The target was the GGDEF domain of the RNase E specificity factor CsrD from Escherichia coli.

Target sequence: THGIVMMIRLPDFNMLSDTWGHSQVEEQFFTLTNLLSTFMMRYPGALLARYHRSDFAALLPHRTLKEAESIAGQLIKAVDTLPNNKMLDRDDMIHIGICAWRSGQDTEQVMEHAESATRNAGLQGGNSWAIYDD

Starting nanobody, numbered sequentially along the chain: DVQLVESGGGLVQPGGSLRLSCAASGRTSSIEGMGWFRQAPGKEREFIGAIVLSLGRAYYAVSEKGRFTISRDNSKNTLYLQMNSLRPEDTAVYYCAASLEPFAVLFPDLVDYWGQGTLVTVSS

Computed backbone of the complex, before any changes:
């Protein structure tokens, strides 16, 4: 009755929309959604949902934080294959925040921890991940 | 029910070019992704790039961007890998891969069908 929550964020969505135009940003978002959905097929019992306008939440039951680091690294490697990174004059398309959860934890608190980790990932430059430390 | 046959491998000098082909046969209408991997002796199978058929877009490993090009002949169910500026470290067995889900071909454990491979040797 435990696992991992990953928040996956497309940083600066509104600013990217202003730079590229809405259709290109939405196409990239759709591509990322498809890639994420397929990626999650590798992990039985995983759930992926859109959490907010530019965020996705992935639930990975029965996984440890150590496993989540490997999973996040593999996801970033896959995202790095996507075209048009250089056209944005940016090297970051996603930031990943990782938080452990256990049965009975307040869902809102878990999501707050994942959000904090996501912001910390954004401080590292590039496509990146971070774990929430208590 | 899907068979993939690679061809076009061989010996090439450094700096040269080579074009690999992968002919798909059988129940090919269900294929949503096709791609290329390679495996050098003593190393793990390495993703090179893939095309997601419904999107018509190619996706490349960062290390291979710019030297390799993936294309497809829809009428022949044939995937191509054009390799330019070849180096000795490109020596490997090259594998064609196909998947029933669009992006699954990027992940070896989600690949549905593998070819038998074609050897490319880059040497003086």
């Amino acid at each position: 009755t435990h696992g991992i929550v990953m928040m996956i964020r497309l940083p600066d969505f509104n600013m990217l929309s202003d730079t590229w135009g809405h259709s290109q940003v939405e196409e990239q978002f759709f591509t990322l959604t498809n890639l994420l959905s397929t990626f999650m097929m590798r992990y039985p019992g995983a759930l992926l949902a859109r959490y907010h306008r530019s965020d996705f939440a992935a639930l990975l039951p029965h996984r440890t934080l150590k496993e989540a680091e490997s999973i996040a690294g593999q996801l970033i490697k896959a995202v790095d294959t996507l075209p048009n990174n250089k056209m944005l004059d940016r090297d970051d398309m996603i930031h990943i925040g990782i938080c452990a959860w256990r049965s009975g934890q307040d869902t809102e608190q878990v999501m707050e921890h994942a959000e904090s980790a996501t912001r910390n990932a954004g401080l590292q430059g590039g496509n990146s991940w971070a774990i929430y430390d208590d | 029910d899907v068979q993939l046959v690679e061809s076009g491998g061989g010996l090439v000098q450094p700096g040269g070019s080579l074009r690999l082909s992968c002919a798909a046969s059988g129940r090919t209408s269900s294929i949503e992704g096709m791609g290329w991997f390679r495996q050098a002796p003593g190393k793990e199978r390495e993703f090179i790039g893939a095309i997601v058929l419904s999107l018509g877009r190619a996706y490349y490993a960062v290390s291979e961007k710019g030297r390799f090009t993936i294309s497809r002949d829809n009428s022949k169910n044939t995937l191509y890998l054009q390799m330019n500026s070849l180096r000795p470290e490109d020596t490997a067995v090259y594998y064609c891969a196909a998947s029933l889900e669009p992006f699954a071909v990027l992940f070896p454990d989600l690949v549905d069908y593998w070819g038998q491979g074609t050897l490319v040797t880059v040497s003086s």

All structures and binding effects described here were inferred by computation rather than observed.

The first step combined V52I in CDR2 with F103W in CDR3, and was predicted to leave the nanobody better able to bind. Phe103 had lain against a target helix, at Thr31, Asn34, Leu35 and Thr38. Trp103 kept those contacts and also reached target Leu82, plausibly because the larger indole covered more of this partly hydrophobic surface. Neither Val52 nor Ile52 touched the target consistently, and binder Arg57 lost its salt bridge to target Glu27. The changes came together, so neither could claim the gain alone. Both were carried into the template, the best design so far.

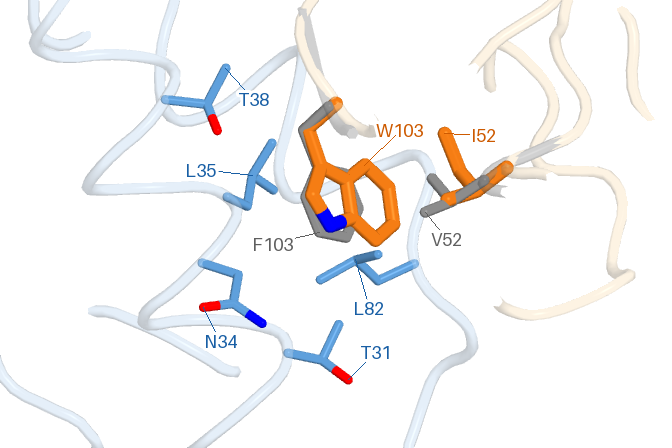
F103W and V52I with target Thr31, Asn34, Leu35, Thr38 and Leu82, showing old side chains in gray, new ones in orange and target residues in blue. Each close-up shows one of several predicted models, with close polar atoms joined by dashes; some don't hold up in repeat predictions, and the text doesn't count them.

By the model's reckoning, D109W in CDR3 gave a far weaker binder than the template. Asp109 had formed a salt bridge with target Arg42. With tryptophan there, the nanobody could not be placed reliably, probably because a bulky, neutral ring cannot replace that charge pairing. Asp109 stayed.

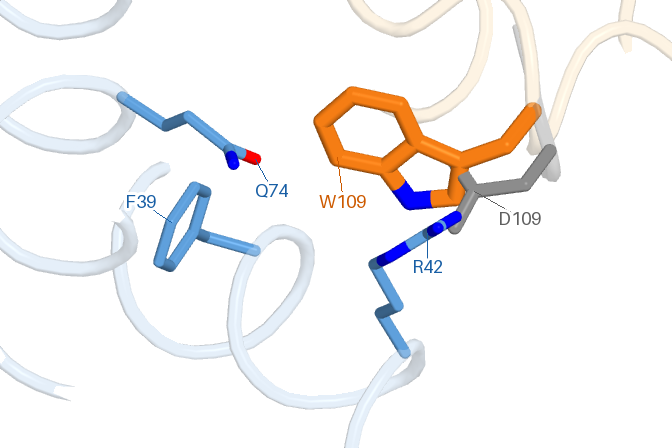
D109W with target Phe39, Arg42 and Gln74.

E101N, also in CDR3, left the modelled complex about as stable as before. Glu101 had only grazed target Met41, whereas the shorter, neutral Asn101 made a hydrogen bond to target Thr38. Elsewhere, binder Arg57 regained its salt bridge to target Glu27, and binder Tyr59 lost contact with target Thr81. These shifts may have offset one another, and the change was not kept.

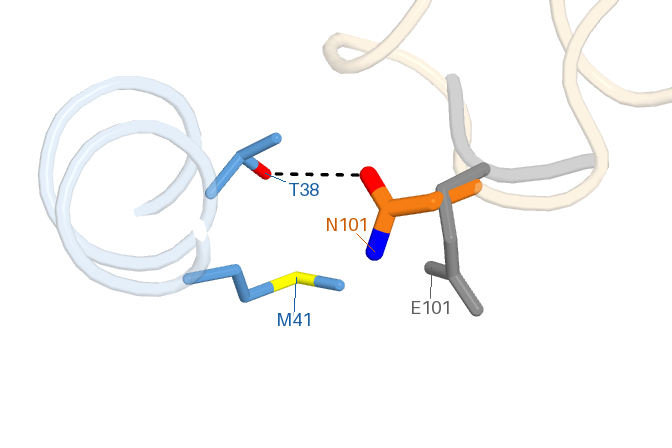
E101N with target Thr38 and Met41.

With L53G in CDR2, predicted binding suffered badly. Leu53 had made no lasting contact with the target, yet the variant had no dependable binding mode, so the contacts did not explain the loss. Glycine frees the backbone, which may have loosened the loop. The template kept Leu53.

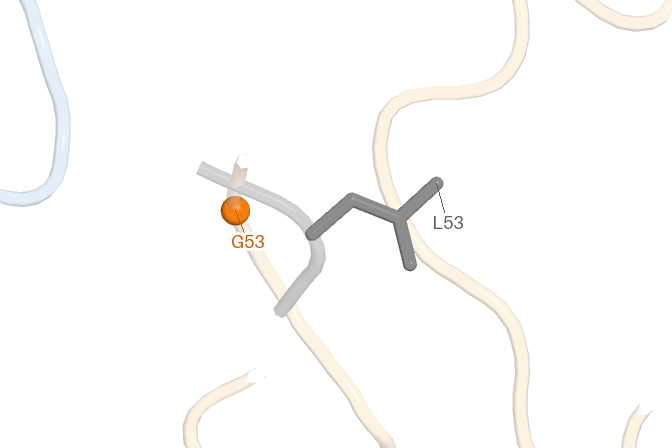
L53G, with no target residue near enough to draw.

For E101V with A104T, both in CDR3, the computed verdict was a large loss. Glu101 had brushed target Met41 and Ala104 had brushed target Thr38, but the variant's position was uncertain. Both new residues are beta-branched and might have crowded the loop. The step could not separate their effects, and both were dropped.

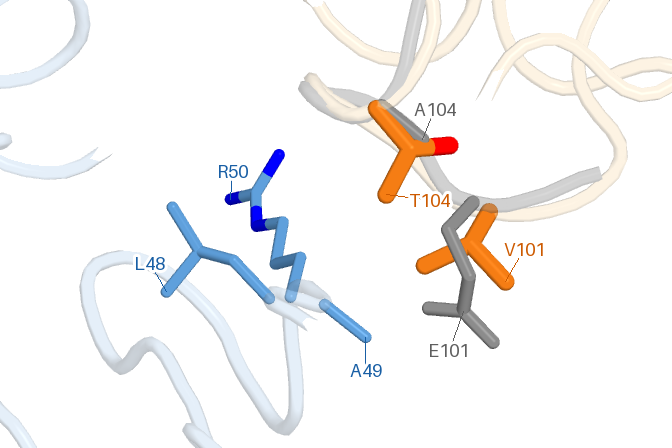
E101V and A104T with target Leu48, Ala49 and Arg50.

W103Q was predicted to leave the nanobody much less able to bind. Gln103 still lay against target Asn34, Leu35 and Thr38, and added a hydrogen bond to the Leu35 backbone, but gave up target Thr31 and Leu82. Meanwhile binder Arg57 paired with target Glu27 and leaned on Pro83, and binder Tyr59 reached target Thr31. Apparently none of this replaced a broad aromatic face on the helix. Trp103 remained.

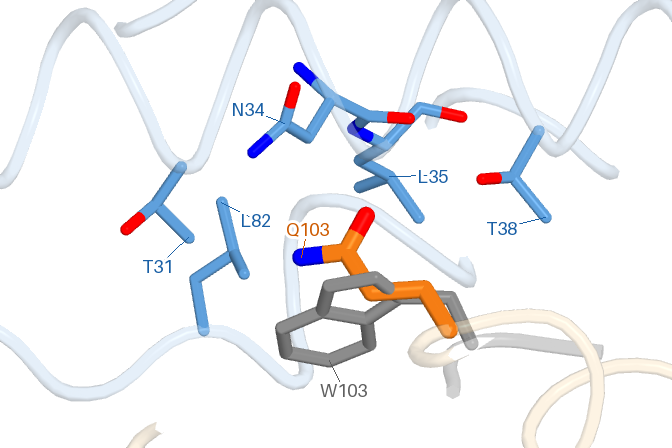
W103Q with target Thr31, Asn34, Leu35, Thr38 and Leu82.

The model judged F107L in CDR3 a far weaker binder than the template. Phe107 had nestled among target Leu35, Phe39, Arg42 and Ala78, and the leucine variant found no convincing fit. Leucine is hydrophobic too, so this largely nonpolar patch seemed to need the size or flatness of the ring. Phe107 was retained.

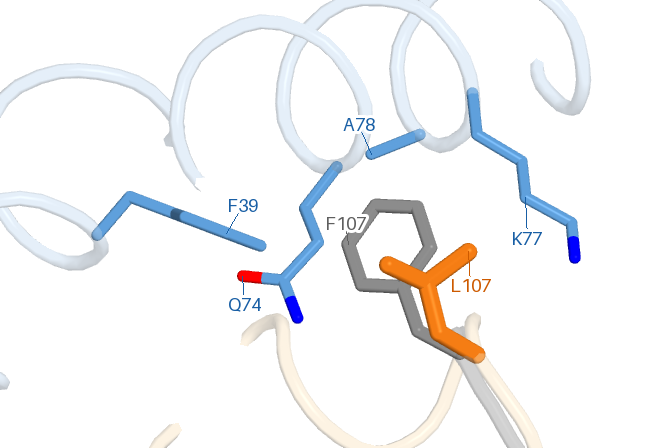
F107L with target Phe39, Gln74, Lys77 and Ala78.

L53F slightly stabilized the modelled complex. Like the leucine, Phe53 had no persistent partner on the target, so the interface offered no explanation. Taken with the glycine result, this suggested that hydrophobic bulk here helped support the binding loops. Phe53 joined the template.

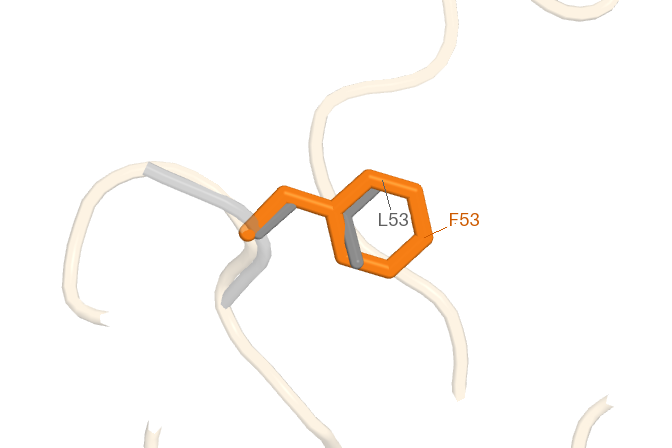
L53F, with no target residue close enough to appear.

With L110Y in CDR3, computed binding fell sharply. Leu110 had sat against target Thr38, Met41 and Arg42, whereas the tyrosine variant could not be positioned with confidence. A longer, rigid side chain with a polar tip may not have fitted against the helix. The leucine stayed.

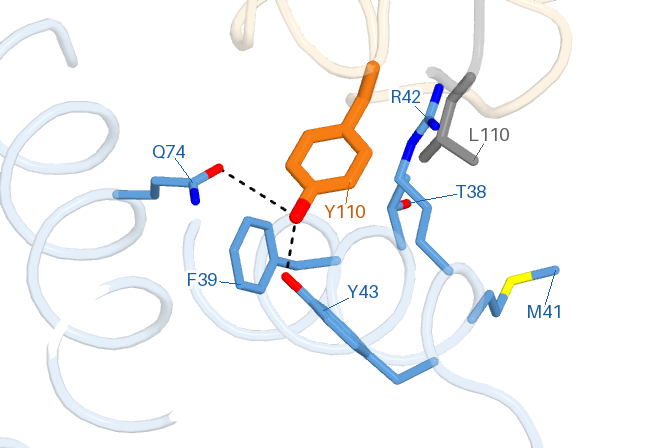
L110Y with target Thr38, Phe39, Met41, Arg42, Tyr43 and Gln74.

E101N was tried again, now alongside Phe53, and the predicted verdict was neutral. Once more, a glancing contact with target Met41 gave way to a hydrogen bond with target Thr38. Such a bond may earn little when it merely replaces bonds to water. The template was unchanged.

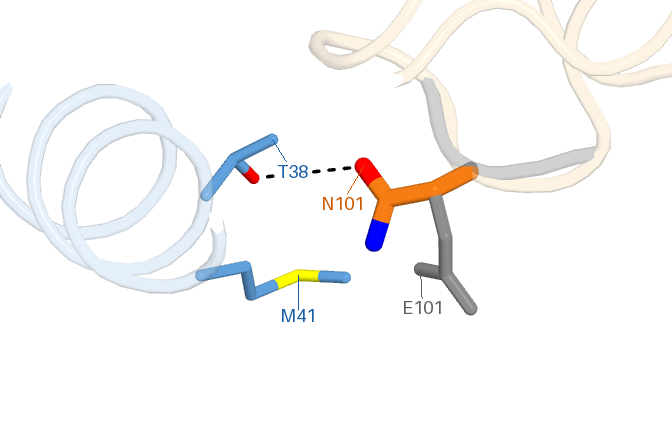
E101N beside target Thr38 and Met41.

W103S left the nanobody far less able to bind in the model. Trp103 had stretched from the target helix to Leu82, and with serine no reliable complex emerged. A small hydroxyl side chain presumably left that surface uncovered, and the change was discarded.

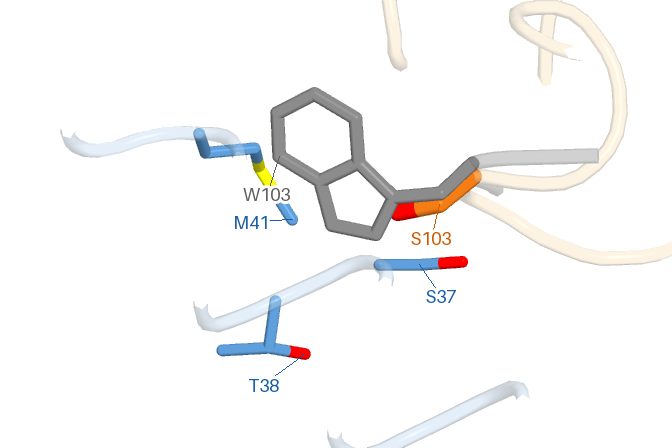
W103S with target Ser37, Thr38 and Met41.

By the model's reckoning, E101R with W103F made about as good a binder as the template. Arg101 rested on target Met41, which the glutamate had only skimmed, and Phe103 kept all the tryptophan's partners, including target Leu82. Binder Arg57 recovered its salt bridge to target Glu27 and binder Phe107 reached target Thr38, while binder Leu106 and Leu110 let go of target Ala78 and Met41, respectively. Either aromatic ring therefore seemed workable at 103, although the arginine could have masked a cost. Neither change was kept.

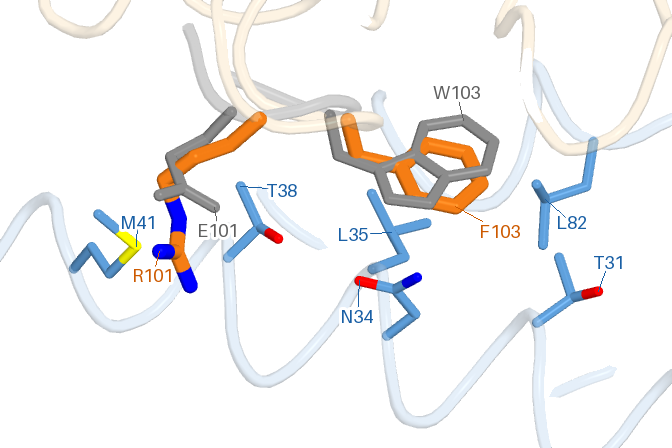
W103F and E101R with target Thr31, Asn34, Leu35, Thr38, Met41 and Leu82.

D109Y greatly destabilized the predicted complex. It removed the carboxylate that had paired with target Arg42, and the binding mode became uncertain. As with tryptophan, an aromatic ring appeared to be no substitute for a small acid, and Asp109 remained.

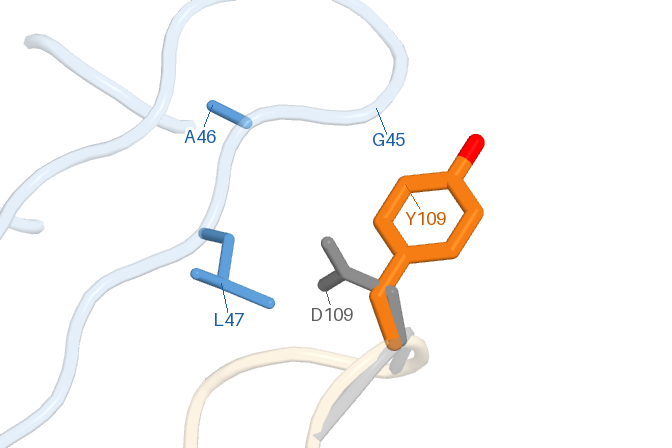
D109Y with target Gly45, Ala46 and Leu47.

With L55R in CDR2 and L106P in CDR3, modelled binding suffered heavily. Leu55 had had no regular partner on the target, while Leu106 had covered target Ala78. The variant had no trustworthy placement. Proline may have distorted CDR3, or the new charge may have disturbed CDR2, and both were dropped.

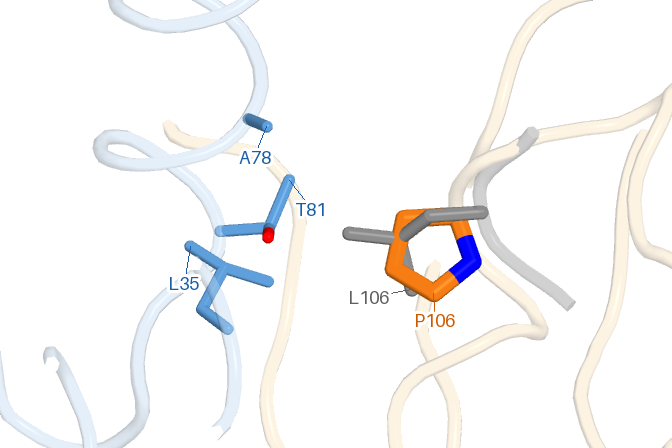
L106P with target Leu35, Ala78 and Thr81.

For Y59M in CDR2, the computed verdict was a large loss. Tyr59 had lain on target Thr81 and Leu82, but the variant bound in a different arrangement, with Met59 against target Ala49 and Tyr51. The flat ring probably helped fix the nanobody's orientation in a way that flexible methionine could not. Tyr59 stayed.

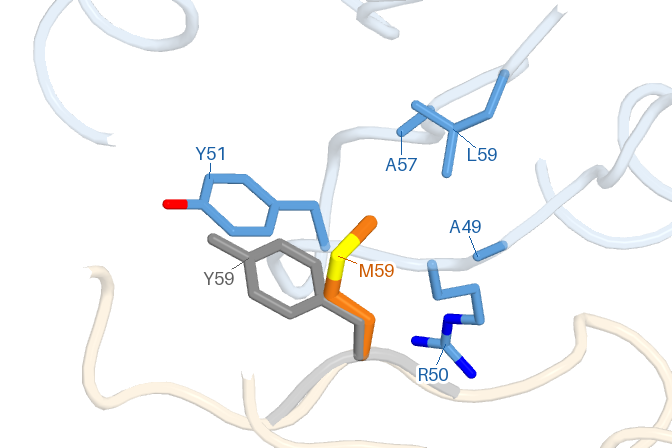
Y59M with target Ala49, Arg50, Tyr51, Ala57 and Leu59.

W103L with L110Y was predicted to leave the nanobody much less able to bind. Between them, Trp103 and Leu110 had covered the target helix from Thr31 to Arg42, and without them no clear complex formed in the model. L110Y had already been very costly alone, so the step said little about leucine at 103. Neither was adopted.

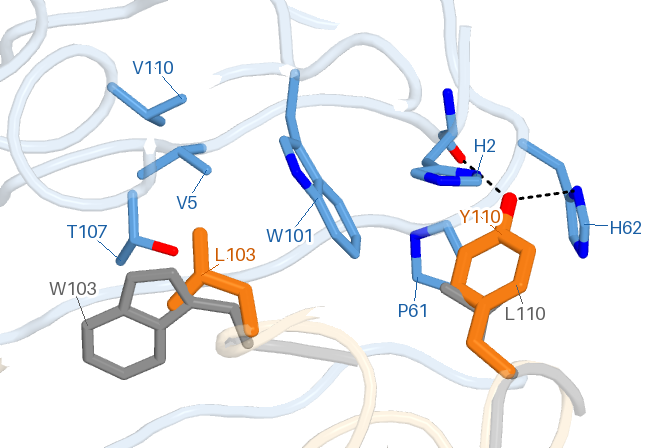
L110Y and W103L with target His2, Val5, Pro61, His62, Trp101, Thr107 and Val110.

The model rated R57Q in CDR2 a slightly stronger binder than the template. Arginine and glutamine alike only grazed target Pro83, so the contacts did not account for the gain. The arginine's salt bridge to target Glu27 was already absent from the template, and shedding an unpaired charge may have helped a little. Gln57 was carried forward.

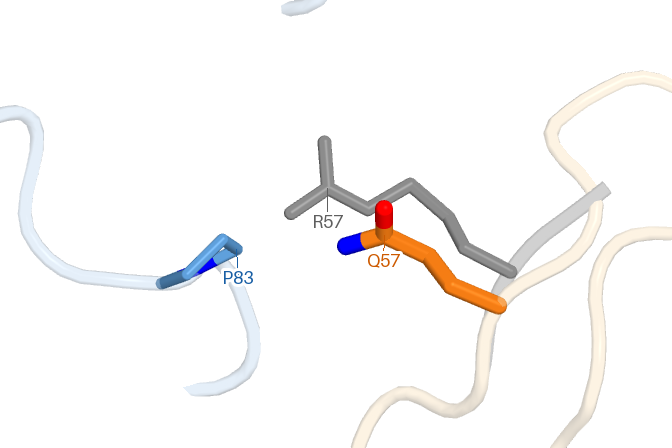
R57Q with target Pro83.

W103E with D109Q strongly destabilized the computed complex. One change put a charge where the indole had met target Leu35 and Leu82, and the other removed the charge facing target Arg42. Either could explain why the variant had no well-defined position, and both were rejected.

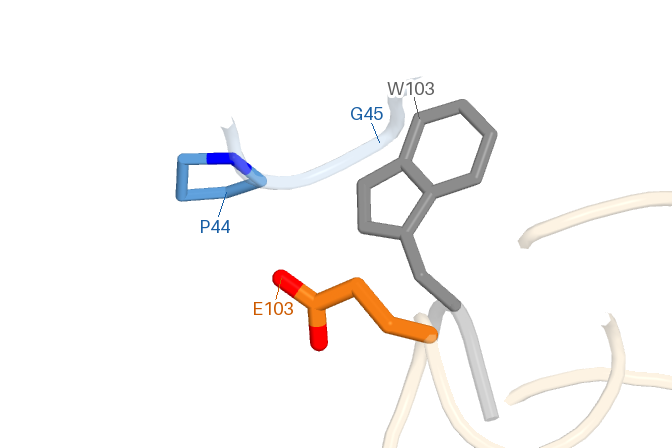
W103E with target Pro44 and Gly45.

With Y59A and L106A, predicted binding dropped steeply. Tyr59 had rested on target Thr81, Leu82 and Pro83, and Leu106 on target Ala78. The nanobody now sat differently, with both alanines against target Leu47. Methyl groups probably offered too little surface to hold the original site, though the effects could not be separated. Neither change was kept.

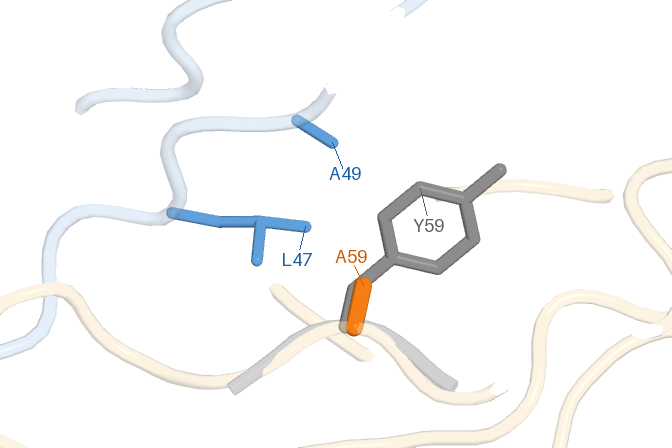
Y59A with target Leu47 and Ala49.

The best design overall carried V52I, L53F, R57Q and F103W. It was predicted to bind far better than the starting nanobody, with a confidently modelled interface.

Final sequence: DVQLVESGGGLVQPGGSLRLSCAASGRTSSIEGMGWFRQAPGKEREFIGAIIFSLGQAYYAVSEKGRFTISRDNSKNTLYLQMNSLRPEDTAVYYCAASLEPWAVLFPDLVDYWGQGTLVTVSS

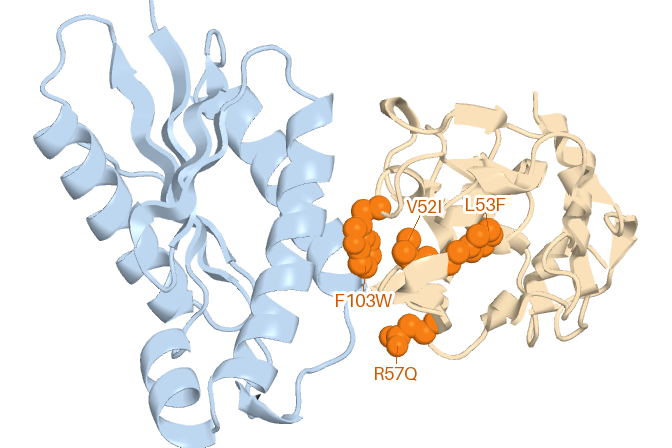
The whole final complex, with the target in pale blue, the binder in pale orange and the side chains that differ from the start as orange spheres.

The predictions favored a binder that laid CDR3 across the target's helices. They called for an aromatic ring at binder position 103 over target Thr31, Asn34, Leu35, Thr38 and Leu82, and phenylalanine rather than leucine at 107 among target Leu35, Phe39, Arg42 and Ala78. They preferred aspartate at 109 to pair with target Arg42, and leucine rather than tyrosine at 110. In CDR2, Tyr59 appeared to hold the orientation against target Thr81 to Pro83. Binder Leu106 on target Ala78 was never changed alone, and framework Val62 and Lys65, which met target Asp80, went untested.

Around that core, the predictions mildly favored a large hydrophobic residue at binder position 53 and glutamine at 57, while an added hydrogen bond from 101 brought no clear benefit. They argued against small or polar residues at 103, bulky rings at 109 or 110, loss of the ring at 59 or 107, and glycine at 53.